Reading a Binder Surface Against a DUF4303 Protein, One Mutation at a Time

Look first at Phe99 of the target, an aromatic ring exposed on a helix. Much of the surface around it is acidic: Asp33, Glu34 and Asp35 sit on one loop, Glu67 on another, Glu71 on a helix. A binder here has to satisfy both greasy and negatively charged neighbors. The target is a DUF4303 domain-containing protein from Haemophilus, and DUF stands for "domain of unknown function".

Target sequence: MREEIISSIQNLVNYLKNKDYWNDINSFCLYTDEDLMSLSLLFNTNSYYTHTLDPEYPLTFKFMPSEWYSETIKLEEDEILYNNTFFKEIEEELRKIQFGERSKIPNLYKQLIEAMKYCISTGVFPKKESNIYLVMKSDNYNGKDILKDNRELNSDKINSELKDFVKNEL

The binder is a 75-residue minibinder made of three helices. Helix 1 faces the acidic loop, helix 2 runs past Phe99, Arg95 and Glu71, and helix 3 lies over Tyr57, Glu67 and Tyr141.

Starting binder sequence: MSPEVRAAVQEYLARGLEYKAAMRAPGVLSPEGQQAVNDALDAKEAARRNFDRVIIGLPFEQRMALRYELKRRIS

Modelled complex:
């Protein structure tokens, strides 16, 4: 499954390169649900962050993907992103695992992290030192999980901010 | 709370509870049960996306309070 996840990330990022906001994207999150039956790549732009953040919670708006630009995209603006088109085949496979091979479920989340690590290391994403990379479950507000799951995805500077987010804002 | 926010909260809660019920139903492993779970999950995710979009206009602390409440009630 890892290779299919990598391929879907690559295809979506290549699609994003055609967008007016492409050069402003500075954050990516591979995002799933608590049961690991959905998958999407969320993203944020510097412009959206700076224009929408609450100054009392600057780290939350960096590290909470539900507050990101990608969540505002409407069907009429981008049907492909709205419908999560590049991840539909993977979501079908994830659901088959939930119904058939449940012993593989603990390893699935690790495969998400490893796919993200591979995409970062091989240059799938723009090479900006300040970029934020996350793997997260929706509605998971467990700071220890957030730190553990993402520490190998980011620079020391970003990891320091992530620790401050968990300590002071989460 | 505006009528639009209230409707989005109620829809997300309803679809989330329906999803949990589908996951726990007798016969969940049958083709019909799997289809019911898949349909309920798609509906829940659509409701979540709409909820996140609708609440953007609220102060951040109120958005988080709603998210924590829905997480608690759907779990």
């Amino acid at each position: 499954m890892r290779e299919e996840i990598i391929s879907s990330i690559q295809n979506l990022v290549n699609y994003l390169k055609n967008k007016d906001y492409w050069n402003d994207i500075n954050s990516f999150c591979l995002y799933t649900d608590e049961d690991l039956m959905s998958l999407s790549l969320l993203f944020n732009t510097n412009s959206y962050y700076t224009h929408t953040l609450d100054p009392e919670y600057p780290l939350t708006f960096k590290f909470m993907p539900s507050e990101w630009y990608s969540e505002t995209i409407k069907l009429e603006e981008d049907e492909i992103l709205y419908n999560n088109t590049f991840f539909k085949e993977i979501e079908e496979e994830l659901r088959k695992i939930q119904f058939g091979e449940r012993s593989k479920i603990p390893n699935l989340y690790k495969q998400l992290i490893e796919a993200m690590k591979y995409c970062i290391s091989t240059g799938v994403f723009p090479k900006k030192e300040s970029n934020i990379y996350l793997v997260m479950k929706s509605d998971n507000y467990n700071g220890k999980d957030i730190l553990k799951d993402n520490r190998e995805l980011n620079s020391d500077k970003i990891n320091s901010e992530l620790k401050d987010f968990v300590k002071n804002e989460l | 709370m505006s009528p639009e926010v209230r409707a989005a909260v109620q829809e997300y809660l309803a679809r989330g509870l329906e999803y949990k019920a589908a996951m726990r139903a007798p016969g969940v492993l049958s083709p019909e049960g799997q289809q019911a779970v898949n349909d309920a999950l798609d509906a829940k995710e659509a409701a979540r996306r709409n909820f996140d979009r609708v609440i953007i206009g609220l102060p951040f602390e109120q958005r988080m309070a709603l998210r924590y409440e829905l997480k608690r009630r759907i779990s």

Nothing here comes from a laboratory: a structure prediction model supplies the structures, and its own rating of the interface decides how each effect is called. Every trial mutates the best design so far. A variant predicted to be better takes over that role; any other is set aside. Try answering each question before reading on.

1. Binder residue 67 sits on helix 3, close to the target's Glu67. Tell me whether the Arg67→His variant gains or loses affinity for the target. Prediction: it loses affinity, so the starting design remains the best so far. Arg67 forms a salt bridge with the target's Glu67. His67 gives that up and only grazes Tyr141, while the binder's Met64 also loses its contact with the target's Met64. A likely reason is charge: histidine is shorter than arginine and often neutral, so it answers an acid less well.

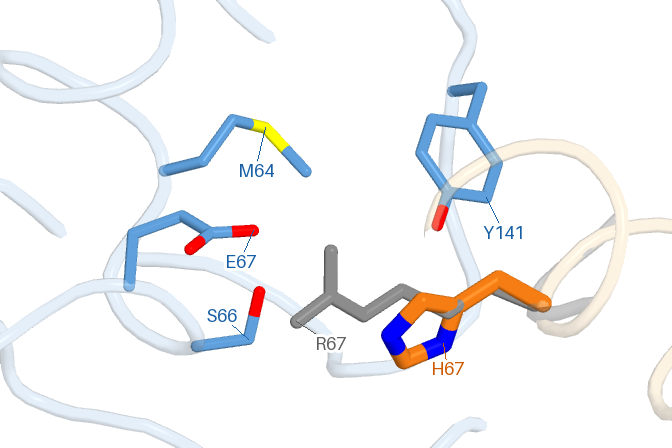
Close-up of Arg67→His with the old side chain in gray, the new one in orange and the target's Met64, Ser66, Glu67 and Tyr141 in blue. Each close-up shows one of several predicted models, with close polar atoms joined by dashes; the discussion ignores those that don't recur across predictions.

2. Two helix 3 positions now change together. Could Arg67→Leu with Lys71→Arg weaken the interaction with the target? Prediction: yes, and by a large margin, so the pair is set aside. Before the change, Arg67 pairs with the target's Glu67, and the side chain of Lys71 hydrogen-bonds to the backbone of Asp139 and rests against that residue. Afterwards the model cannot place either new side chain with confidence, so there are no new contacts to interpret. Leucine certainly cannot form a salt bridge, which may contribute, but the two mutations' shares cannot be separated.

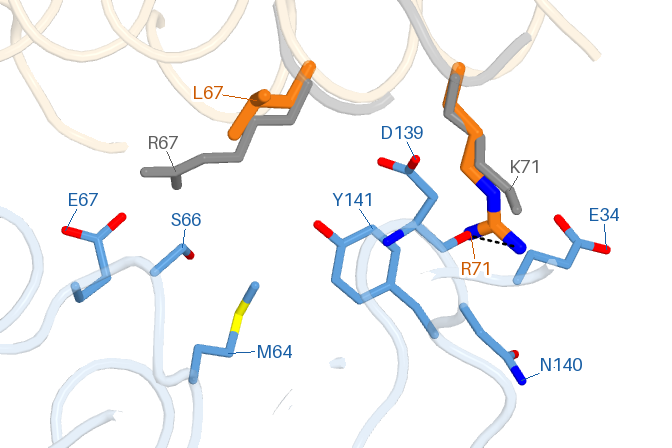
Close-up of Arg67→Leu and Lys71→Arg with the target's Glu34, Met64, Ser66, Glu67, Asp139, Asn140 and Tyr141.

3. Move to helix 2. If Arg49→Gln and Ile56→Thr were made, would you call the result a stronger or weaker binder? Prediction: neither; it is comparable to before, and the best design so far stands. Arg49 forms a salt bridge with the target's Glu71, whereas Gln49 merely brushes Tyr82. Ile56 had only slight contact with Tyr48 and Glu67, and Thr56 has none that lasts. Lys20 also loses its salt bridge with Asp35. One inference is that Arg48, which pairs with Glu71 too, covers for the missing charge.

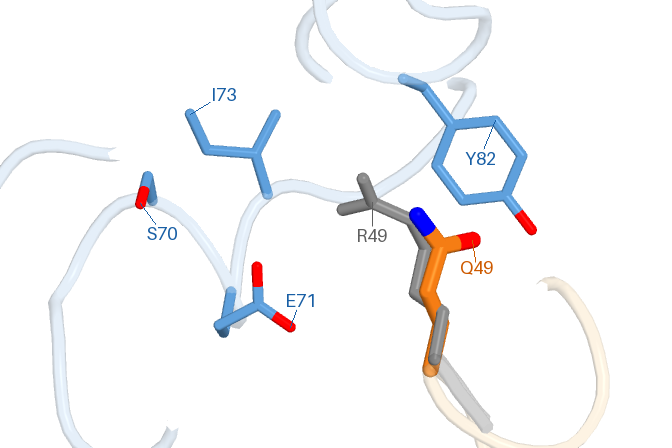
Close-up of Arg49→Gln with the target's Ser70, Glu71, Ile73 and Tyr82.

4. Tyr19 is on helix 1, facing the target's acidic loop. Does Tyr19→Asn affect how the binder binds the target? Prediction: it seems to, and binding weakens; the best design so far is unchanged. Tyr19 hydrogen-bonds to the target's Asp35 and lies against Met37. Asn19 reaches neither in any stable way, and nearby Lys20 loses its salt bridge with Glu34. Since this mutation is made alone, the loss can be traced to it. Asparagine is probably too small, and it lacks the ring that covers the methionine.

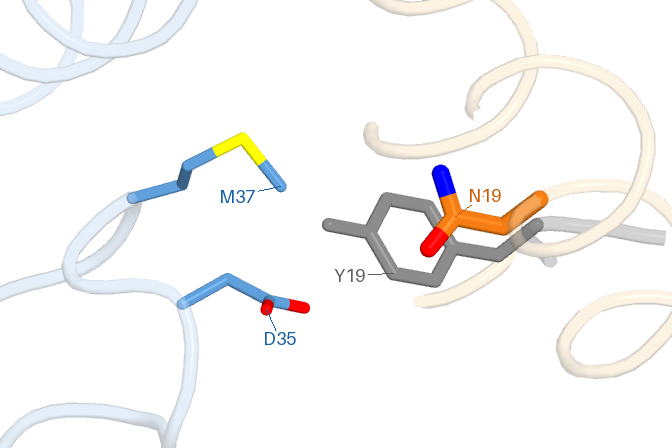
Close-up of Tyr19→Asn with the target's Asp35 and Met37.

5. Here are three mutations at once: Met23→Trp on helix 1, and Gln34→Tyr and Arg49→Ile on helix 2. Evaluate their combined effect on the affinity of the binder for the target. Prediction: no discernible effect, so nothing is carried forward. Trp23 keeps Met23's contact with the target's Met37 and adds Phe99, which Tyr34 still touches as Gln34 did. Against that, Ile49 drops the salt bridge with Glu71, Lys20 loses Asp35, Tyr19 loses Met37 and Leu29 loses Phe99. The added aromatic contact may simply be offset by these losses.

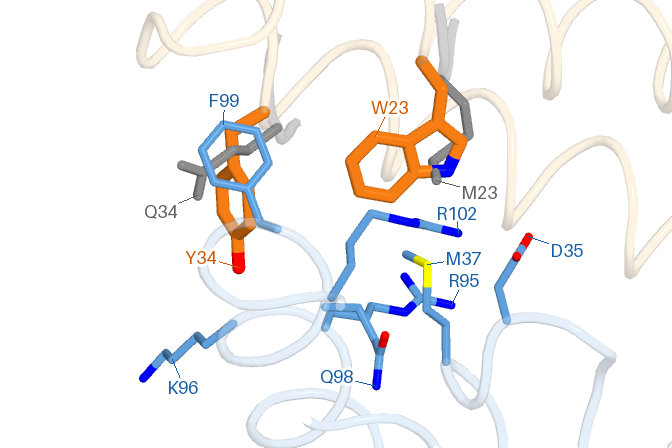
Close-up of Met23→Trp and Gln34→Tyr with the target's Asp35, Met37, Arg95, Lys96, Gln98, Phe99 and Arg102.

6. Glu45, on helix 2, makes no lasting target contact, while Arg67 on helix 3 does. Does the variant with Glu45→Lys and Arg67→Trp gain or lose affinity for the target? Prediction: it loses affinity, and the best design so far is kept. Lys45 finds a new salt bridge with the target's Glu91 but also sits near the positive Arg95. Trp67 abandons Glu67 and only skims Tyr141. Elsewhere, Arg48 loses Glu71 and Tyr19 loses Met37. The lost charge pairing at Glu67 again looks a plausible cause, though the pair cannot be untangled.

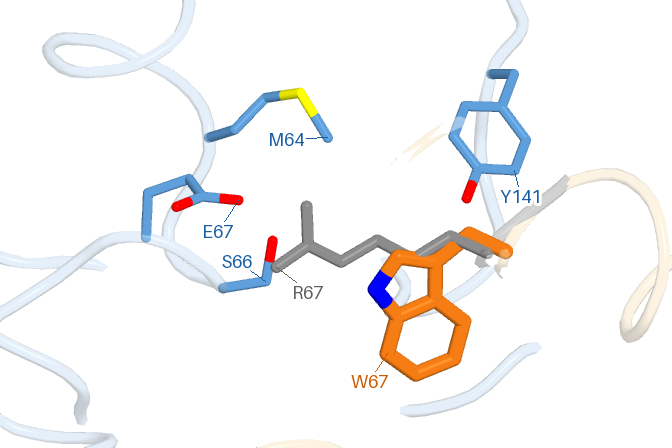
Close-up of Arg67→Trp with the target's Met64, Ser66, Glu67 and Tyr141.

7. Could Tyr12→Arg on helix 1, together with Glu61→Met on helix 3, weaken the interaction with the target? Prediction: unlikely; it should stay similar, and the best design so far remains in place. Tyr12 hydrogen-bonds to the target's Asp139, and Arg12 replaces that bond with a salt bridge to the same residue. Glu61 hydrogen-bonds to Tyr57 and rests on it, but lies uncomfortably near the like-charged Glu56. Met61 keeps the contact with Tyr57 without the bond or the charge. Each new side chain appears to find a fair substitute for what it replaces.

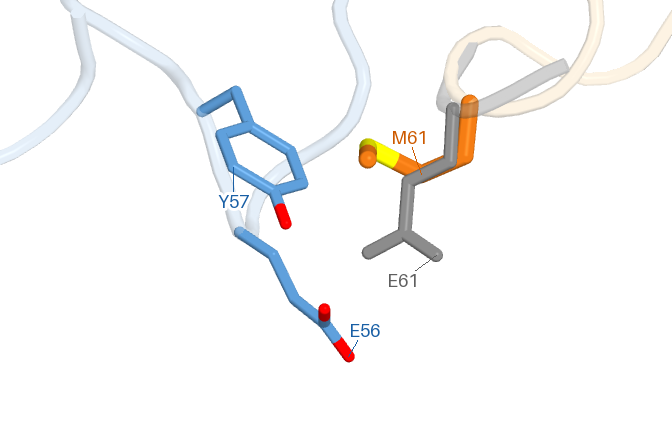
Close-up of Glu61→Met with the target's Glu56 and Tyr57.

8. Suppose Gln34→Lys on helix 2 is combined with Met64→Leu and Tyr68→His on helix 3. Would you call the result a stronger or weaker binder? Prediction: weaker, so all three are dropped. Lys34 still touches the target's Phe99, and His68 still touches Tyr141. The visible change is at position 64: Met64 contacts both Met64 and Tyr141 of the target, but Leu64 keeps only the methionine. Reduced cover over Tyr141 may matter, yet with three mutations made together no single one can be blamed.

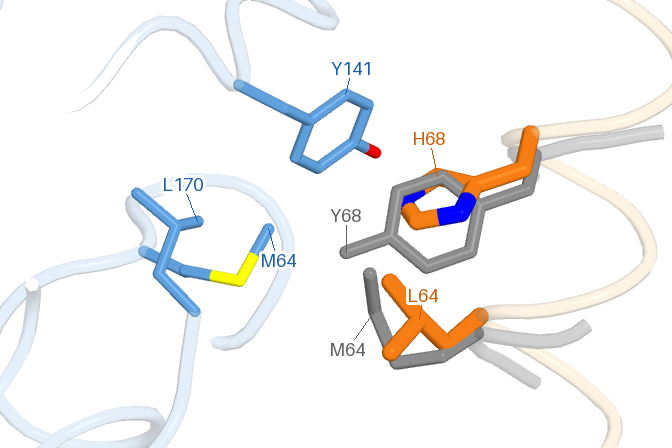
Close-up of Met64→Leu and Tyr68→His with the target's Met64, Tyr141 and Leu170.

9. Tyr19→Glu on helix 1 now comes with Phe60→Tyr on helix 3. Does the pair affect how the binder binds the target? Prediction: it seems to, and binding weakens; the best design so far does not change. Glu19 loses Tyr19's hydrogen bond to Asp35 and its cover over Met37, and Lys20 lets go of Glu34. Tyr60 stays against Tyr57, Thr60 and Phe61 but no longer touches Glu67. The binder's Met64 also loses the target's Met64. Putting a negative charge beside an acidic loop invites repulsion, a likely but not isolated cause.

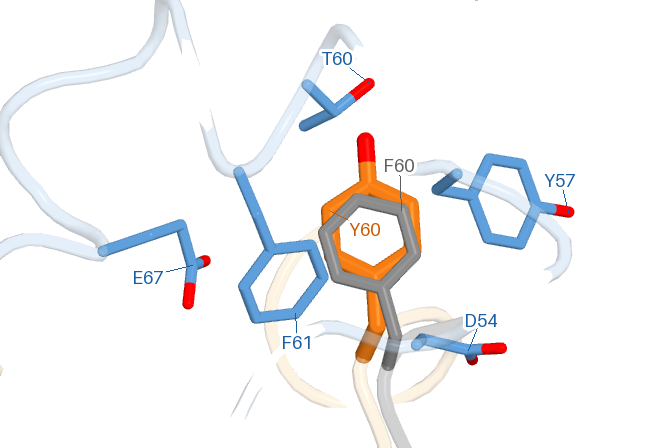
Close-up of Phe60→Tyr with the target's Asp54, Tyr57, Thr60, Phe61 and Glu67.

10. Evaluate the effect of Glu61→Tyr and Met64→Phe, both on helix 3, on the affinity of the binder for the target. Prediction: no discernible effect, and the best design so far stays. Tyr61 loses Glu61's hold on the target's Tyr57, but also removes the negative charge near Glu56. Phe64 gives up the target's Met64 while keeping Tyr141. Ile56 gains Thr72 and Arg67 gains Ser66, whereas Tyr19 loses Met37. These gains and losses may roughly cancel.

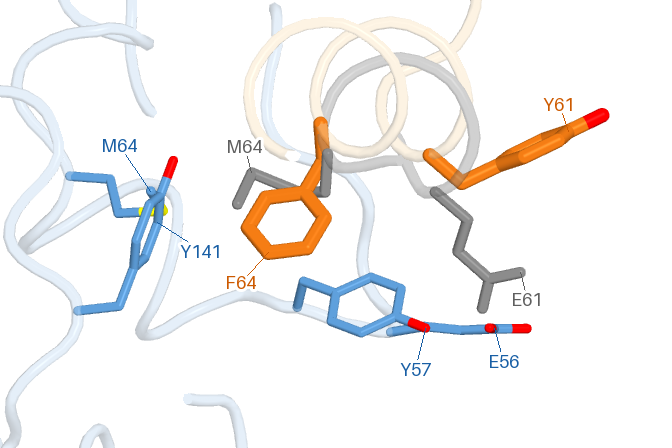
Close-up of Glu61→Tyr and Met64→Phe with the target's Glu56, Tyr57, Met64 and Tyr141.

11. Return to position 60 on helix 3, this time alone. Tell me whether the Phe60→Val variant gains or loses affinity for the target. Prediction: it gains affinity and becomes the best design so far. Phe60 lies against the target's Tyr57, Thr60, Phe61 and Glu67. The smaller Val60 keeps Tyr57 and Phe61, gives up Thr60 and Glu67, and picks up Asp54. The mutation stands alone, so the gain belongs to it, but this exchange of contacts does not clearly explain why it helps.

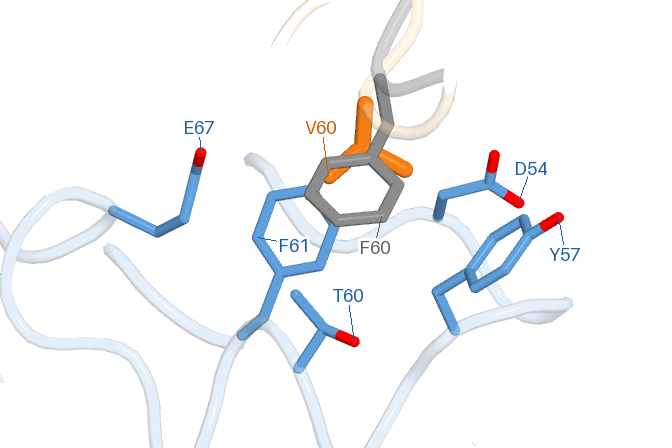
Close-up of Phe60→Val with the target's Asp54, Tyr57, Thr60, Phe61 and Glu67.

12. With Val60 in place, could Arg48→His on helix 2 and Glu61→Asp on helix 3 weaken the interaction with the target? Prediction: unlikely; it should stay similar, so the Val60 design is retained. Arg48 forms a salt bridge with the target's Glu71, while His48 only brushes Asp139. Glu61 hydrogen-bonds to Tyr57; the shorter Asp61 still touches that ring but loses the bond. Arg49 also pairs with Glu71 in the starting design, so the charge at position 48 may be partly redundant.

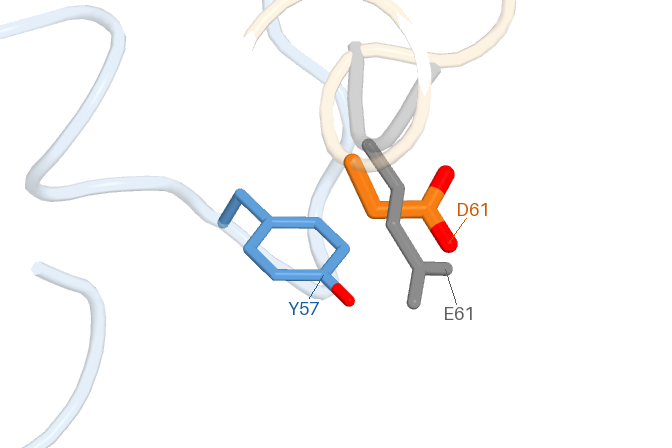
Close-up of Glu61→Asp with the target's Tyr57.

13. If Gln34→Gly and Asp52→Ala were made, both on helix 2, would the result be a stronger or weaker binder? Prediction: weaker, and the Val60 design is kept. Gln34 rests on the target's Phe99, but Gly34 hardly meets it, and Leu29 loses the same ring. Asp52 sits near the like-charged Glu71, so Ala52 removes a possible repulsion. Arg67 also gains Ser66, while Glu61 ends up near Glu56. Glycine has no side chain to cover an aromatic ring, which may explain the loss, although the two mutations are not tested apart.

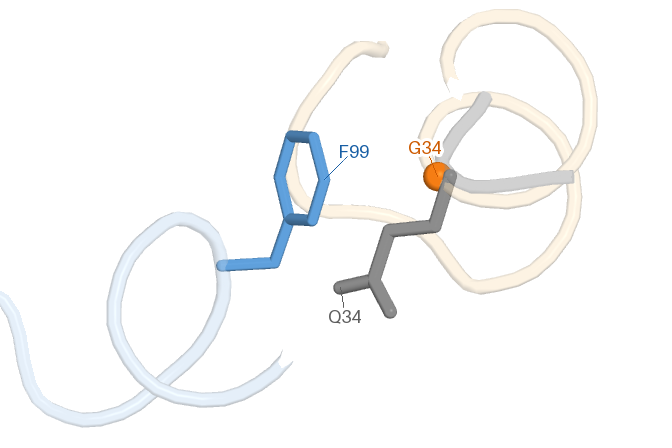
Close-up of Gln34→Gly with the target's Phe99.

14. Two helix 3 mutations follow: Val60→His and Tyr68→Lys. Do they affect how the binder binds the target? Prediction: they seem to, and binding improves; this variant becomes the best design so far. Val60 touches Asp54, Tyr57 and Phe61. His60 keeps Tyr57, adds Thr60 and Glu169, and hydrogen-bonds to Thr60 and to the backbone of Glu169. Lys68 still covers Tyr141, as Tyr68 did, though Lys71 no longer touches it. Asp52, Ile56 and Arg67 gain contacts with Ser66, Glu67 and Met64. Histidine's ability to hydrogen-bond is a reasonable explanation, but the pair shares the credit.

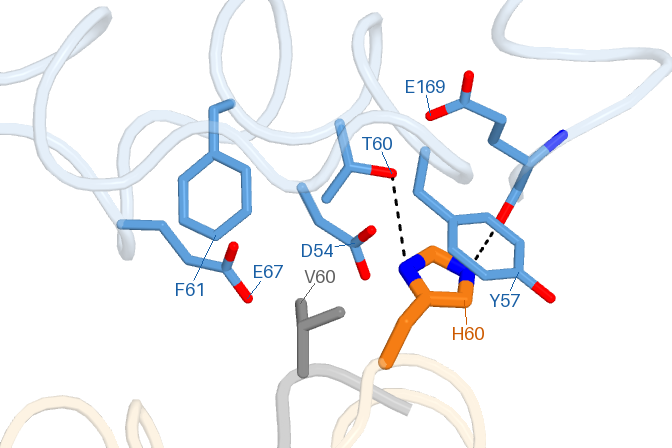
Close-up of Val60→His with the target's Asp54, Tyr57, Thr60, Phe61, Glu67 and Glu169.

15. Evaluate the effect of Asp52→Thr on helix 2, with His60→Leu and Lys71→Met on helix 3, on the affinity of the binder for the target. Prediction: affinity drops sharply, and the design with His60 and Lys68 stays the best so far. Leu60 touches Tyr57, Thr60, Phe61 and Glu67 but has neither of His60's hydrogen bonds. Met71 contacts Asp139 and Tyr141 but loses Lys71's bond to the Asp139 backbone. Thr52 only grazes Ser66 and Glu71. Losing polar partners at two positions may be costly, even though several greasy contacts remain, but the three effects cannot be divided.

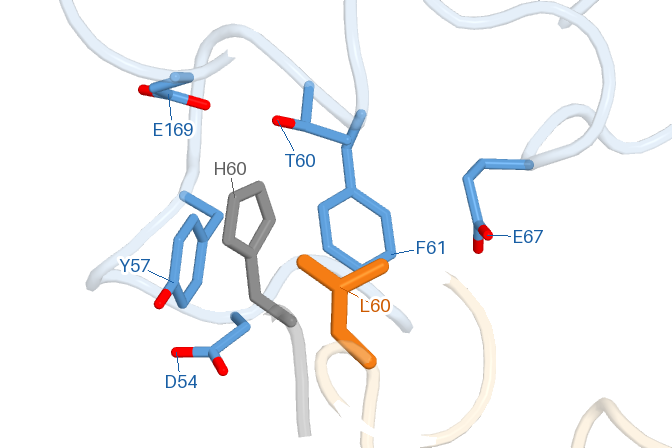
Close-up of His60→Leu with the target's Asp54, Tyr57, Thr60, Phe61, Glu67 and Glu169.

16. Does the variant with Leu29→Glu, in the loop before helix 2, and Gln34→Ser, on helix 2, gain or lose affinity for the target? Prediction: neither; affinity is unchanged, and so is the best design so far. Leu29 barely reaches the target's Phe99, and Glu29 does no better. Ser34 still touches that ring, as Gln34 did. Asn38 gains Arg95, and Lys71 gains Glu34 and Tyr141. The contact with Phe99 survives both mutations, which fits the flat outcome, though the extra contacts bring no visible benefit.

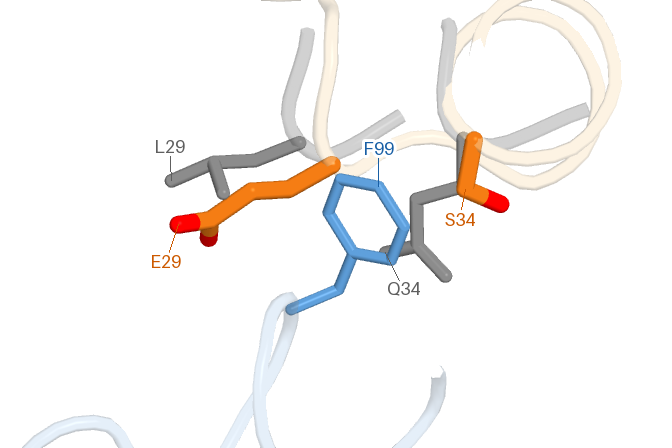
Close-up of Leu29→Glu and Gln34→Ser with the target's Phe99.

17. Last come Ala7→Gln on helix 1, and Leu41→Phe and Asp52→Asn on helix 2. Could they weaken the interaction with the target? Prediction: unlikely; together they should strengthen it, and the variant becomes the best design so far. Residue 7 makes no lasting contact before or after. Leu41 touches only Met37, whereas Phe41 reaches Asp33, Met37, Ser38 and Arg95. Asn52 retains just a light touch on Ser66. Lys20 regains Asp35, Lys71 pairs with Glu34, and Met64 meets Tyr141, while Arg67 loses a hydrogen bond to Ser66. Phe41's larger surface is a plausible contributor, not a proven one.

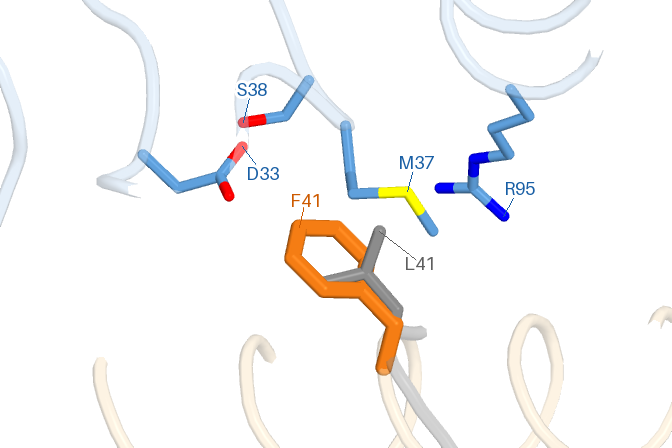
Close-up of Leu41→Phe with the target's Asp33, Met37, Ser38 and Arg95.

That last variant is the overall best, predicted to be far better than the starting design. It differs by Ala7→Gln, Leu41→Phe, Asp52→Asn, Phe60→His and Tyr68→Lys.

Final binder sequence: MSPEVRQAVQEYLARGLEYKAAMRAPGVLSPEGQQAVNDAFDAKEAARRNFNRVIIGLPHEQRMALRKELKRRIS

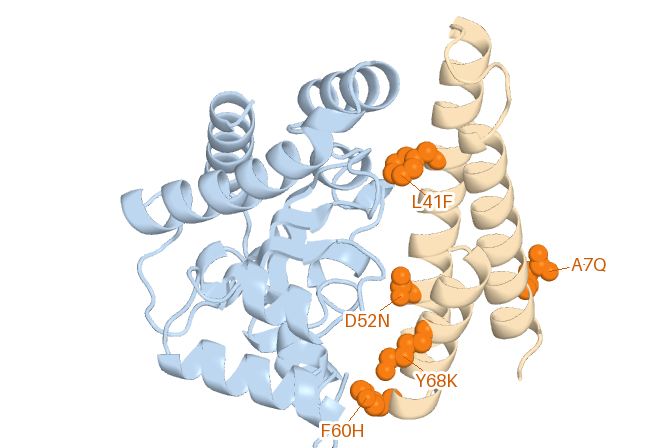
The whole final complex, with the target in pale blue, the binder in pale orange and the side chains that differ from the start shown as orange spheres.

What does this target want from a binder? The predictions favor positive charge on helix 3 where it meets acids. Arg67, facing the target's Glu67, is the clearest case: histidine alone weakens predicted binding, and leucine and tryptophan appear only in weakened combinations. Lys71 probably deserves the same care, since both combinations that replace it fall far behind, though neither tests it alone.

On helix 1, the predictions favor keeping Tyr19, which pairs with Asp35. Asparagine is worse on its own, and glutamate appears in a worse pair, so a small or acidic side chain is best avoided there.

Position 60 rewards a change from phenylalanine. Valine alone is predicted to be better, and histidine, arriving with Lys68, better again. Tyrosine and leucine appear only in weakened combinations, so filling the space with grease or a larger ring is not enough. At position 41, a broad aromatic such as phenylalanine looks promising beside Met37 and Arg95, with the credit shared.

Other positions look more forgiving. Position 34 needs some side chain against Phe99: tyrosine and serine sit in unchanged variants, glycine and lysine in weaker ones. Arg48 and Arg49 each give up Glu71 in variants that hold steady, but the two are never replaced together. Position 61 accepts methionine, tyrosine or aspartate without a visible change, always alongside another mutation. The broader lesson is to protect the charged and polar pairings first, then add surface where the target offers a ring or a methionine, and to remember that one new contact seldom settles the outcome.